Nanobody replacements against a tetratricopeptide repeat protein

The binder covered several helices and a C-terminal loop of a tetratricopeptide repeat group 5 domain-containing protein from Alcaligenaceae. All structures and binding effects here were computed, not measured, and may be mistaken.

Target: MACDVLRVLAYAQLQNNQPGNALTLLTALGYLDGLDVRSRAMKALAQLRGGAPADALATLQEGTDKGEDMPLFNLIRAQAYMKQGQTTLARAAMQRFVSTRDRAPNLSPKR

Starting nanobody: EVQLVESGGGLVQAGGSLRLSCVASGISGTENVAAWYRQPPGNERDWVATIFSHYFHLADSVKGRFTVSRDNAKNTLYLQMNSLEPEDTATYYCWDYRLFIWGQGTLVTVSS

Predicted structure:
């Protein structure tokens, strides 16, 4: 309902290169309904795109601590590590992304 | 508005080659972290390749036949497809992992 609208709007904001708006929406979603694994990935991506790679890594770690996992976590980690100049960690994360990927990435609130 | 535009598709005989291009309009983000996917008729999109900085990953089904490259001066991502087989027939899409957007797709048809 309202939470589904927040997910759709946040995704659209990321697609329109508006990570600040996406982060605001996903923060609201977190308070209202909590973040599922896809919404957590969107939040981390918004943080990364907004210039906060450390925050992105922390957001993903919170999910991992709860047993959440999806291939996109490692893709976002790779990008965050690269922004921090941690090339060895970035390569390792990318290798994990490739080894666990079996479908197109899907953050879209599709059918 | 940010868009990805694929081109270079067409009809080719088995064993032939094609080079696909993906150009981002409105932003130059695809060269850093991007991917190629393909959607065979009546099937889901399948991953083909990922580019991350200087690091490339290819799906097992296309290793040795496909390569990826980029031209930073042209803001263009390429997929070189050699030794094409009929099972490579699909609409090919580029995907930007930073913006989570798809291009419109370019159709590749490989005839036997």
């Amino acid at each position: 309902m309202a939470c589904d609208v927040l997910r759709v709007l946040a995704y659209a904001q990321l697609q329109n290169n508006q990570p600040g708006n996406a982060l605001t929406l996903l923060t609201a979603l977190g308070y209202l309904d909590g973040l599922d694994v896809r919404s957590r990935a969107m939040k981390a991506l918004a943080q990364l795109r907004g210039g906060a790679p450390a925050d992105a890594l922390a957001t993903l770690q919170e999910g991992t601590d709860k047993g959440e996992d999806m291939p996109l976590f490692n893709l976002i980690r790779a990008q965050a590590y690269m922004k921090q100049g941690q090339t060895t960690l970035a390569r390792a994360a990318m290798q994990r992304f490739v080894s666990t990927r079996d479908r197109a990435p899907n953050l879209s609130p599709k059918r | 508005e940010v868009q990805l535009v694929e081109s270079g598709g067409g009809l080719v005989q088995a064993g032939g080659s094609l080079r696909l291009s993906c150009v981002a309009s409105g932003i130059s983000g695809t060269e850093n972290v991007a991917a190629w996917y393909r959607q065979p008729p009546g099937n889901e999109r399948d991953w083909v390749a990922t580019i991350f900085s200087h690091y490339f990953h290819l799906a097992d089904s296309v290793k040795g036949r496909f390569t990826v490259s980029r031209d930073n001066a042209k803001n263009t991502l390429y997929l070189q497809m050699n030794s094409l087989e009929p099972e490579d027939t699909a609409t090919y899409y580029c995907w930007d992992y930073r913006l989570f957007i798809w291009g419109q797709g370019t159709l590749v048809t490989v005839s036997s």

Numbering ran sequentially along each chain, without an antibody scheme. Replacements were always in the binder, and each mutant was built on, and compared with, the best design so far.

The first mutant was V33L, in CDR1, where valine lay against target L75 and Q79. The predicted call was worse. No reliable binding pose emerged, perhaps because the longer side chain fitted poorly among its neighbours at this stage.

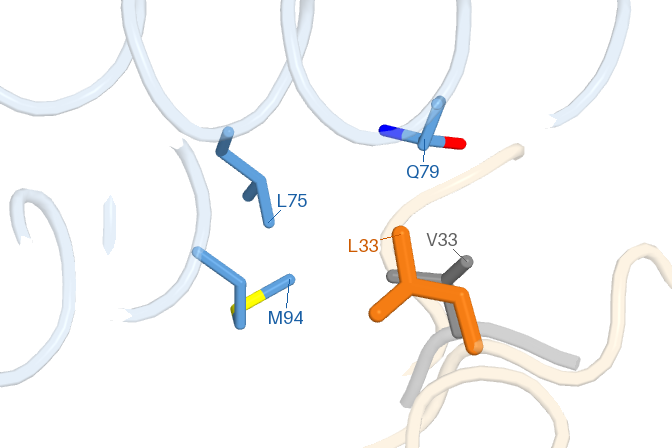
V33L near target L75, Q79 and M94, with the old side chain gray, the new one orange and target residues blue. Each close-up shows one of several predicted models, with close polar atoms joined by dashes; some don't hold up in repeat predictions, and the text doesn't count them.

F52M and Y55N changed CDR2, where F52 covered target A78, Q79, M82, A90 and M94, and Y55 met R91. This variant was expected to bind less tightly. Its placement was uncertain, and losing both rings may have left too little nonpolar cover.

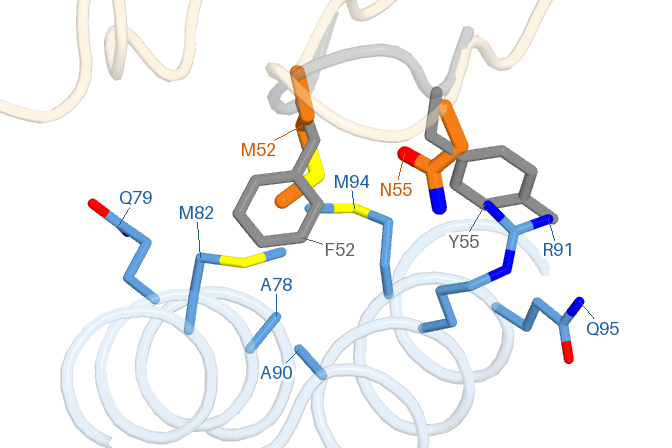
F52M and Y55N laid onto the earlier pose, near target M82, R91 and M94.

N32H, H57F and Y97L came together. N32 had no steady partner, H57 touched target V98, and Y97 touched L75, F97 and P105. The predicted outcome was a gain, and all three were kept. H32 grazed target Q79, F57 spread over M94, Q95 and V98, and L97 met L45, L75 and Q79. Better nonpolar packing probably helped, though the credit could not be divided.

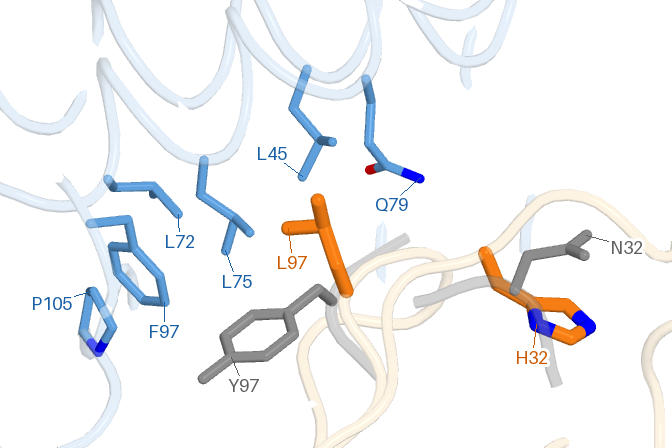
Y97L and N32H near target L45, L75 and Q79.

T50V and L99I altered residues with only glancing contacts, T50 with target M94 and V98, and L99 with L14, Q15 and R49. The computed verdict was worse. The mutant found no dependable pose, which such faint contacts did not explain.

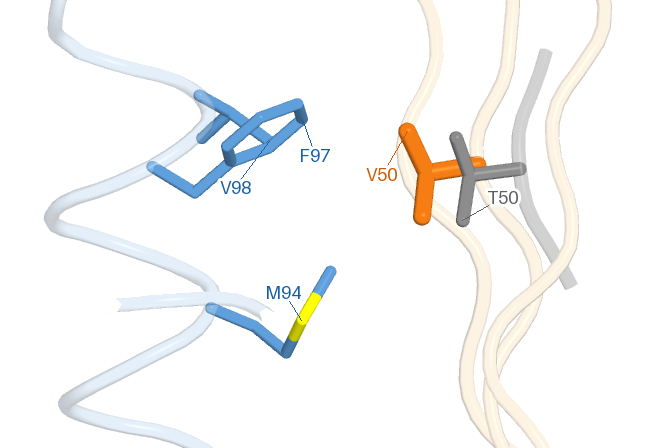
T50V near target M94, F97 and V98.

Next came E31D and F100M. E31 brushed target Q79, while F100, in CDR3, rested on L45, L72 and L107. The mutant was predicted to bind about as well as the best design so far, and was not adopted. D31 made a backbone hydrogen bond to Q79, and M100 touched target Y11, L14, L45 and L107. Methionine could apparently stand in for the ring among these leucines.

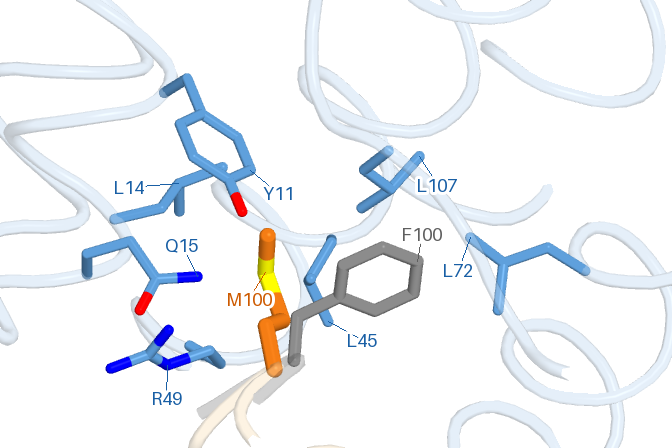
F100M near target Y11, L14, L45 and L107.

R98M removed an arginine that lay against target R49 and made a backbone hydrogen bond to it. The modelled result was a loss. No convincing pose remained, so separating the two positive charges was apparently not enough to help here.

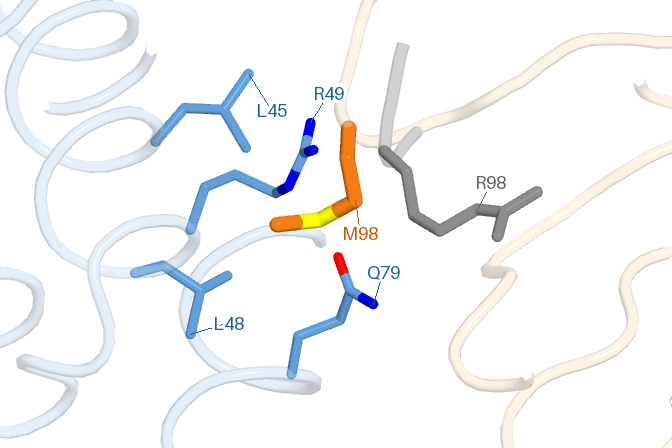
R98M laid onto the earlier pose, near target L48, R49 and Q79.

F52W, F57T and L97M changed the residues on target M82 and M94, on M94 to V98, and on L45 to Q79, respectively. The prediction was far worse. The complex could not be placed with confidence. Tryptophan may have been too bulky or threonine too small, but no replacement was isolated.

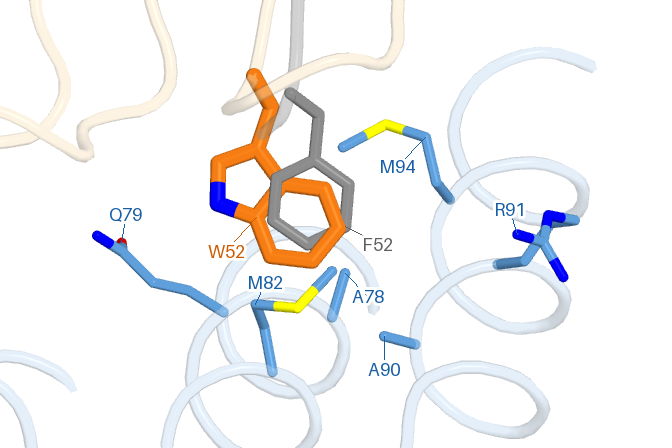
F52W near target A78, M82 and M94.

F100H alone replaced the ring lying on target L45, L72 and L107. Binding was expected to be much weaker. The model settled on no firm pose, which suggested that a polar ring suited this leucine patch poorly.

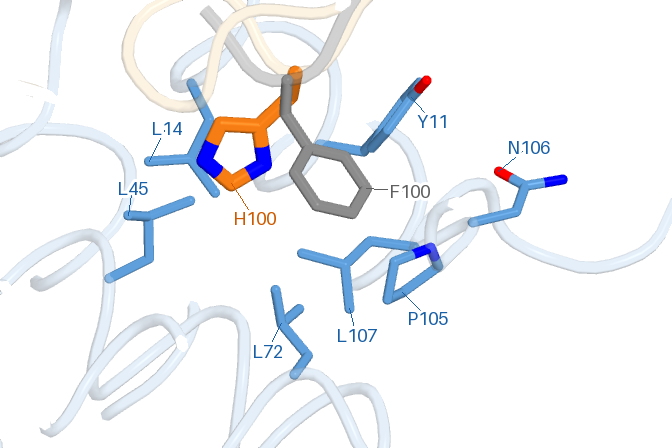
F100H laid onto the earlier pose, near target L45, L72 and L107.

S53N enlarged a serine that touched target M82. The predicted outcome was a wash, and serine stayed. Asparagine kept the same contact, so either small polar residue seemed acceptable.

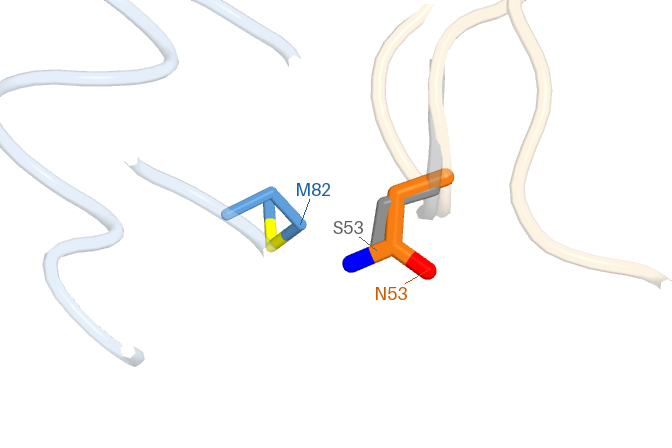
S53N beside target M82.

I27S, F52K and F57Q replaced an isoleucine on target N17 and the two phenylalanines around target M82, M94 and V98. The computed call was far worse. No trustworthy pose was found. Putting a charge and an amide against the methionine-rich surface was a likely cause, although I27S may have contributed.

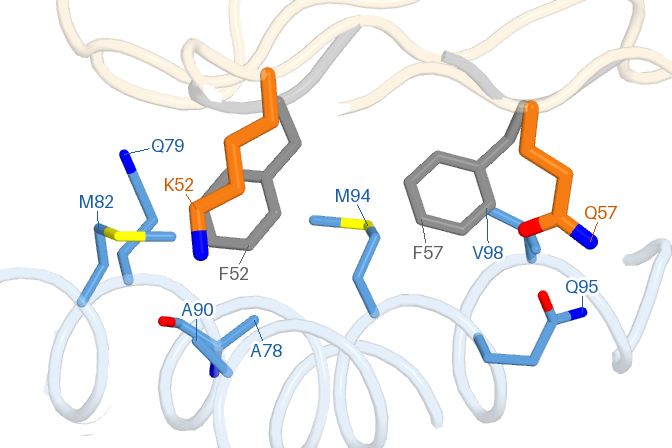
F52K and F57Q laid onto the earlier pose, near target M82, M94 and V98.

F52L and Y55L changed the ring spanning target A78, Q79, M82, A90 and M94 and the ring on M82 and R91. This variant was predicted to bind much more tightly, and became the best design so far. L52 kept all those partners except A90, which L55 picked up. In CDR3, W95 gained target L72 and L97 gained I76, though F100 lost L72. The compact leucines probably let the binder seat better while keeping the nonpolar character that the methionine and asparagine pair had partly surrendered.

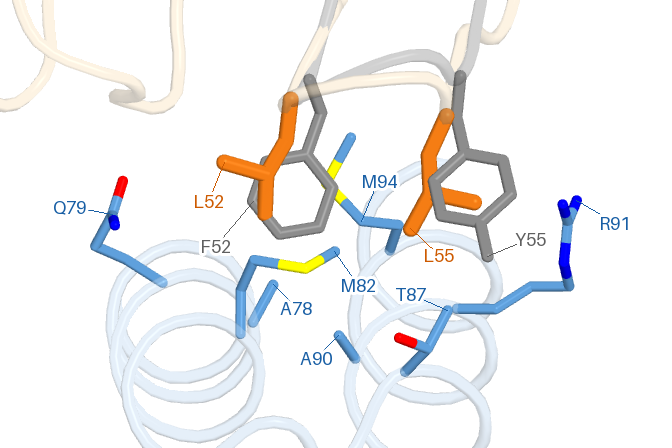
F52L and Y55L near target M82, A90, R91 and M94.

R98M returned with L99Y. R98 still lay on target R49, and L99 just reached Q15. The modelled outcome was a gain, and both were carried forward. M98 kept the backbone bond and touched target L48, R49, Q79 and K83, while Y99 lay against R49. Uncharged side chains plausibly suited this basic patch, but given its earlier loss, R98M seemed to depend on the tyrosine, the new CDR2 leucines, or both.

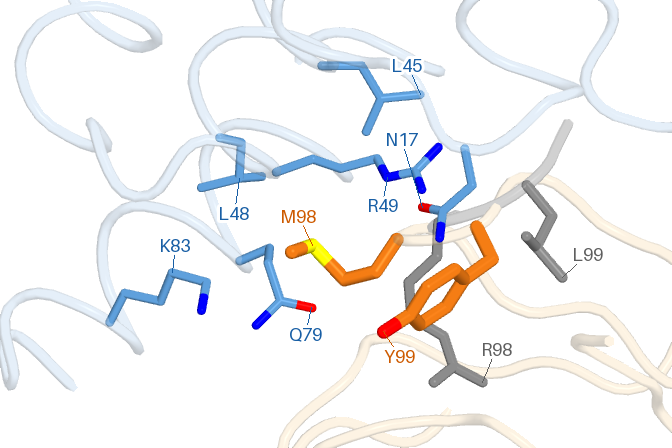
R98M and L99Y near target L48, R49, Q79 and K83.

A59L, L97N and M98I followed. A59 had no steady contact, L97 touched target L45, L75, I76 and Q79, and M98 spanned L48, R49, Q79 and K83. The predicted call was far worse. L59 grazed target R101, N97 kept L75 and hydrogen-bonded to Q79, and I98 held only R49. New polar contacts, including a salt bridge from binder D46 to R101, apparently did not repay the lost packing.

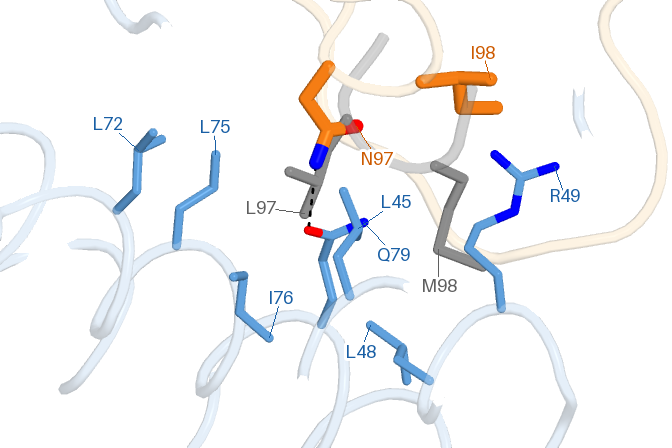
L97N and M98I near target L45, R49, L75 and Q79.

L97N was then paired with F100E. L97 had the same partners, and F100 covered target L45, L72 and P105 through L107. Much weaker binding was expected. N97 only skimmed its neighbours, while E100 hydrogen-bonded to target Y11 and the L107 backbone but left L45 and L72. Again, hydrogen bonds seemed a poor exchange for covering leucines.

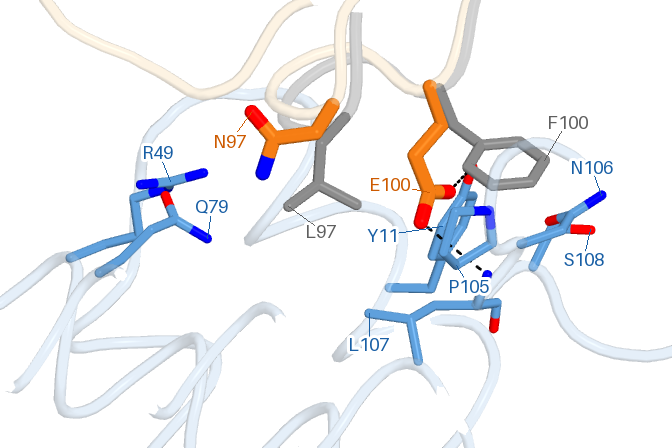
F100E and L97N near target Y11, Q79 and L107, with the old binder laid onto the new pose.

V33L was tried again, with valine now touching target Q79 and holding it by a backbone hydrogen bond. The computed outcome was a gain, and leucine was kept. L33 retained the bond and reached target L75, a contact valine had lost. Replacing the rings at binder positions 52 and 97 may have made room that the first mutant lacked.

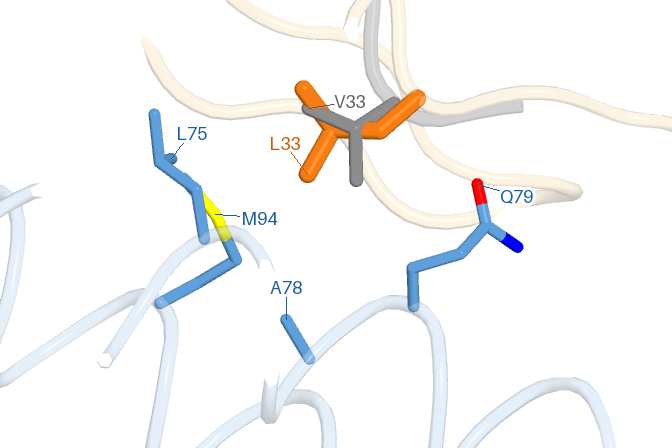
V33L near target L75, A78 and Q79.

L33Y put a ring in place of that leucine on target L75 and Q79. The prediction was far worse. Y33 lay against Q79, M82 and K83, losing L75 and the backbone bond, and binder E31 lost its own bond to Q79. Tyrosine was probably too large for the space.

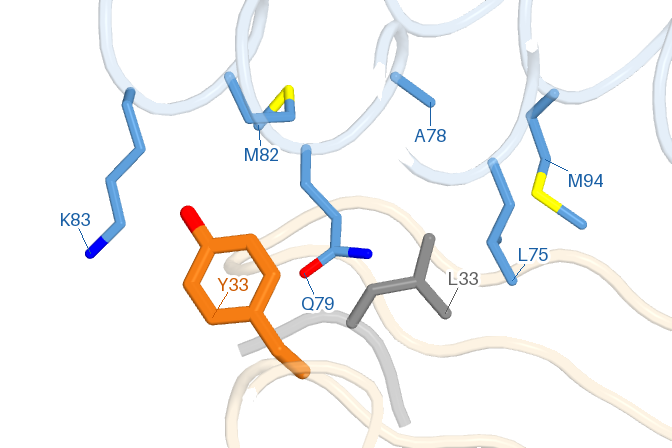
L33Y near target L75, Q79, M82 and K83.

E31D and F57L changed a glutamate with a backbone bond to target Q79 and a ring on R91 and M94. The variant was expected to bind more tightly, and both were adopted. D31 kept the bond, L57 touched target M94 and Q95, and L52 and L55 also gained M94, although M98 lost its bond to R49. Closer packing around M94 was the likeliest reason, but F57L was never tested alone.

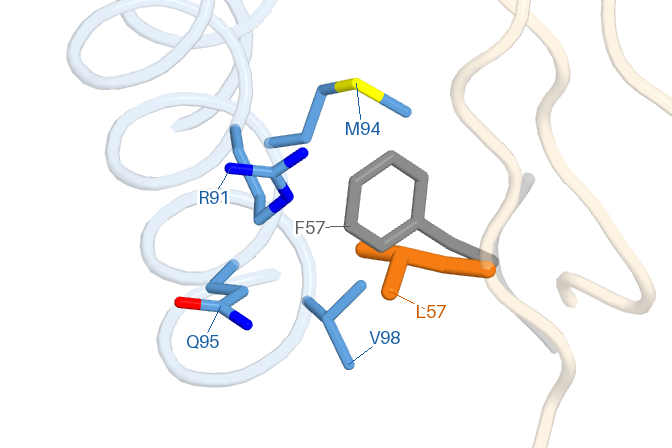
F57L near target R91, M94 and Q95.

L33Y was repeated on this design, where leucine still touched target L75 and bonded to Q79. The predicted outcome was a large loss. Y33 kept both contacts and reached M94, but binder T50 lost M94, W95 lost L72 and W47 lost R101. The ring seemed to fit only at its neighbours' expense.

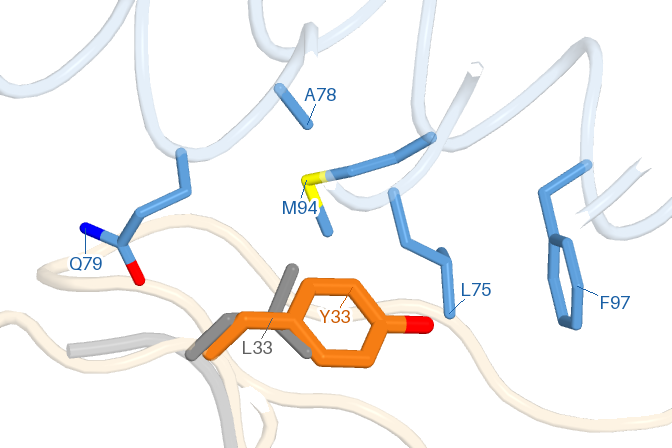
L33Y near target L75, Q79 and M94.

S53L and Y99A replaced the serine on target M82 and the tyrosine on R49. The modelled call was far worse. The binder shifted, leaving L53 on target L45 and R49 and A99 barely at R38, while D31 lost its bond to Q79 and L97 lost L75. Added bulk at 53 or the missing ring at 99 could have unseated it.

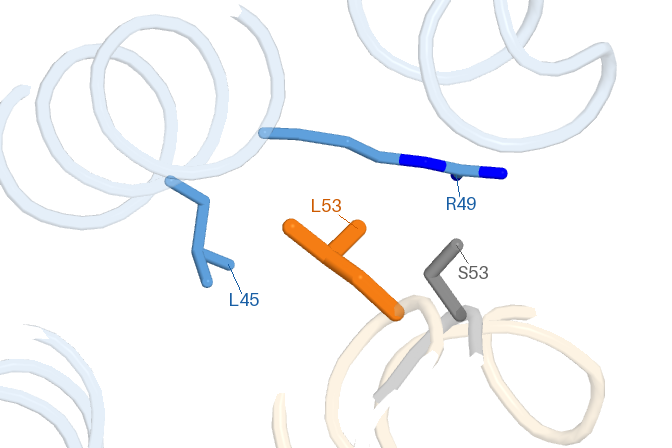
S53L near target L45 and R49, with the old binder laid onto the new pose.

The best design overall carried E31D, N32H, V33L, F52L, Y55L, H57L, Y97L, R98M and L99Y. It had a confidently modelled interface and was predicted to bind far better than the start.

Final design: EVQLVESGGGLVQAGGSLRLSCVASGISGTDHLAAWYRQPPGNERDWVATILSHLFLLADSVKGRFTVSRDNAKNTLYLQMNSLEPEDTATYYCWDLMYFIWGQGTLVTVSS

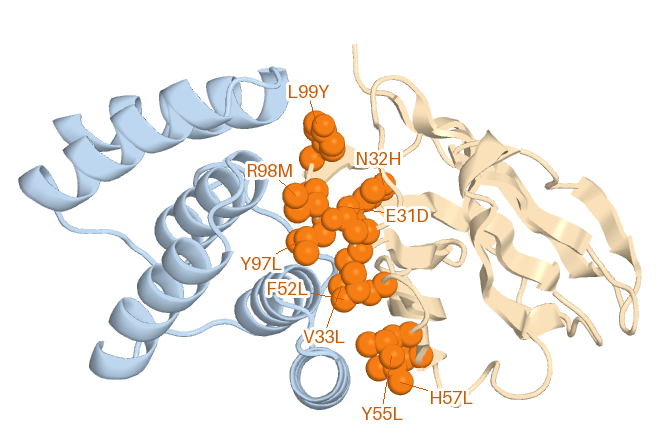
The final complex, with the target pale blue, the binder pale orange and side chains that differ from the start as orange spheres.

Against this target, the predictions favored medium-sized nonpolar side chains over the helices: leucines at binder positions 52, 55 and 57 around target M82 and M94, and at 33 and 97 by target L75. Binder 100 needed a large nonpolar residue, phenylalanine or perhaps methionine, by target L107. Methionine at 98 with tyrosine at 99 suited target R49, and a small polar residue sufficed at 53. Backbone bonds from 31 and 33 held target Q79, while unchanged binder Y37, W47, W95 and W102 covered the loop and adjoining helices.

The predictions disfavored tyrosine at 33, histidine at 100, and combinations that put polar or charged residues at 52, 55, 57, 97 or 100, even when hydrogen bonds formed. They also favored retesting a replacement after its neighbours had changed, since V33L and R98M each lost in one setting and were kept in another.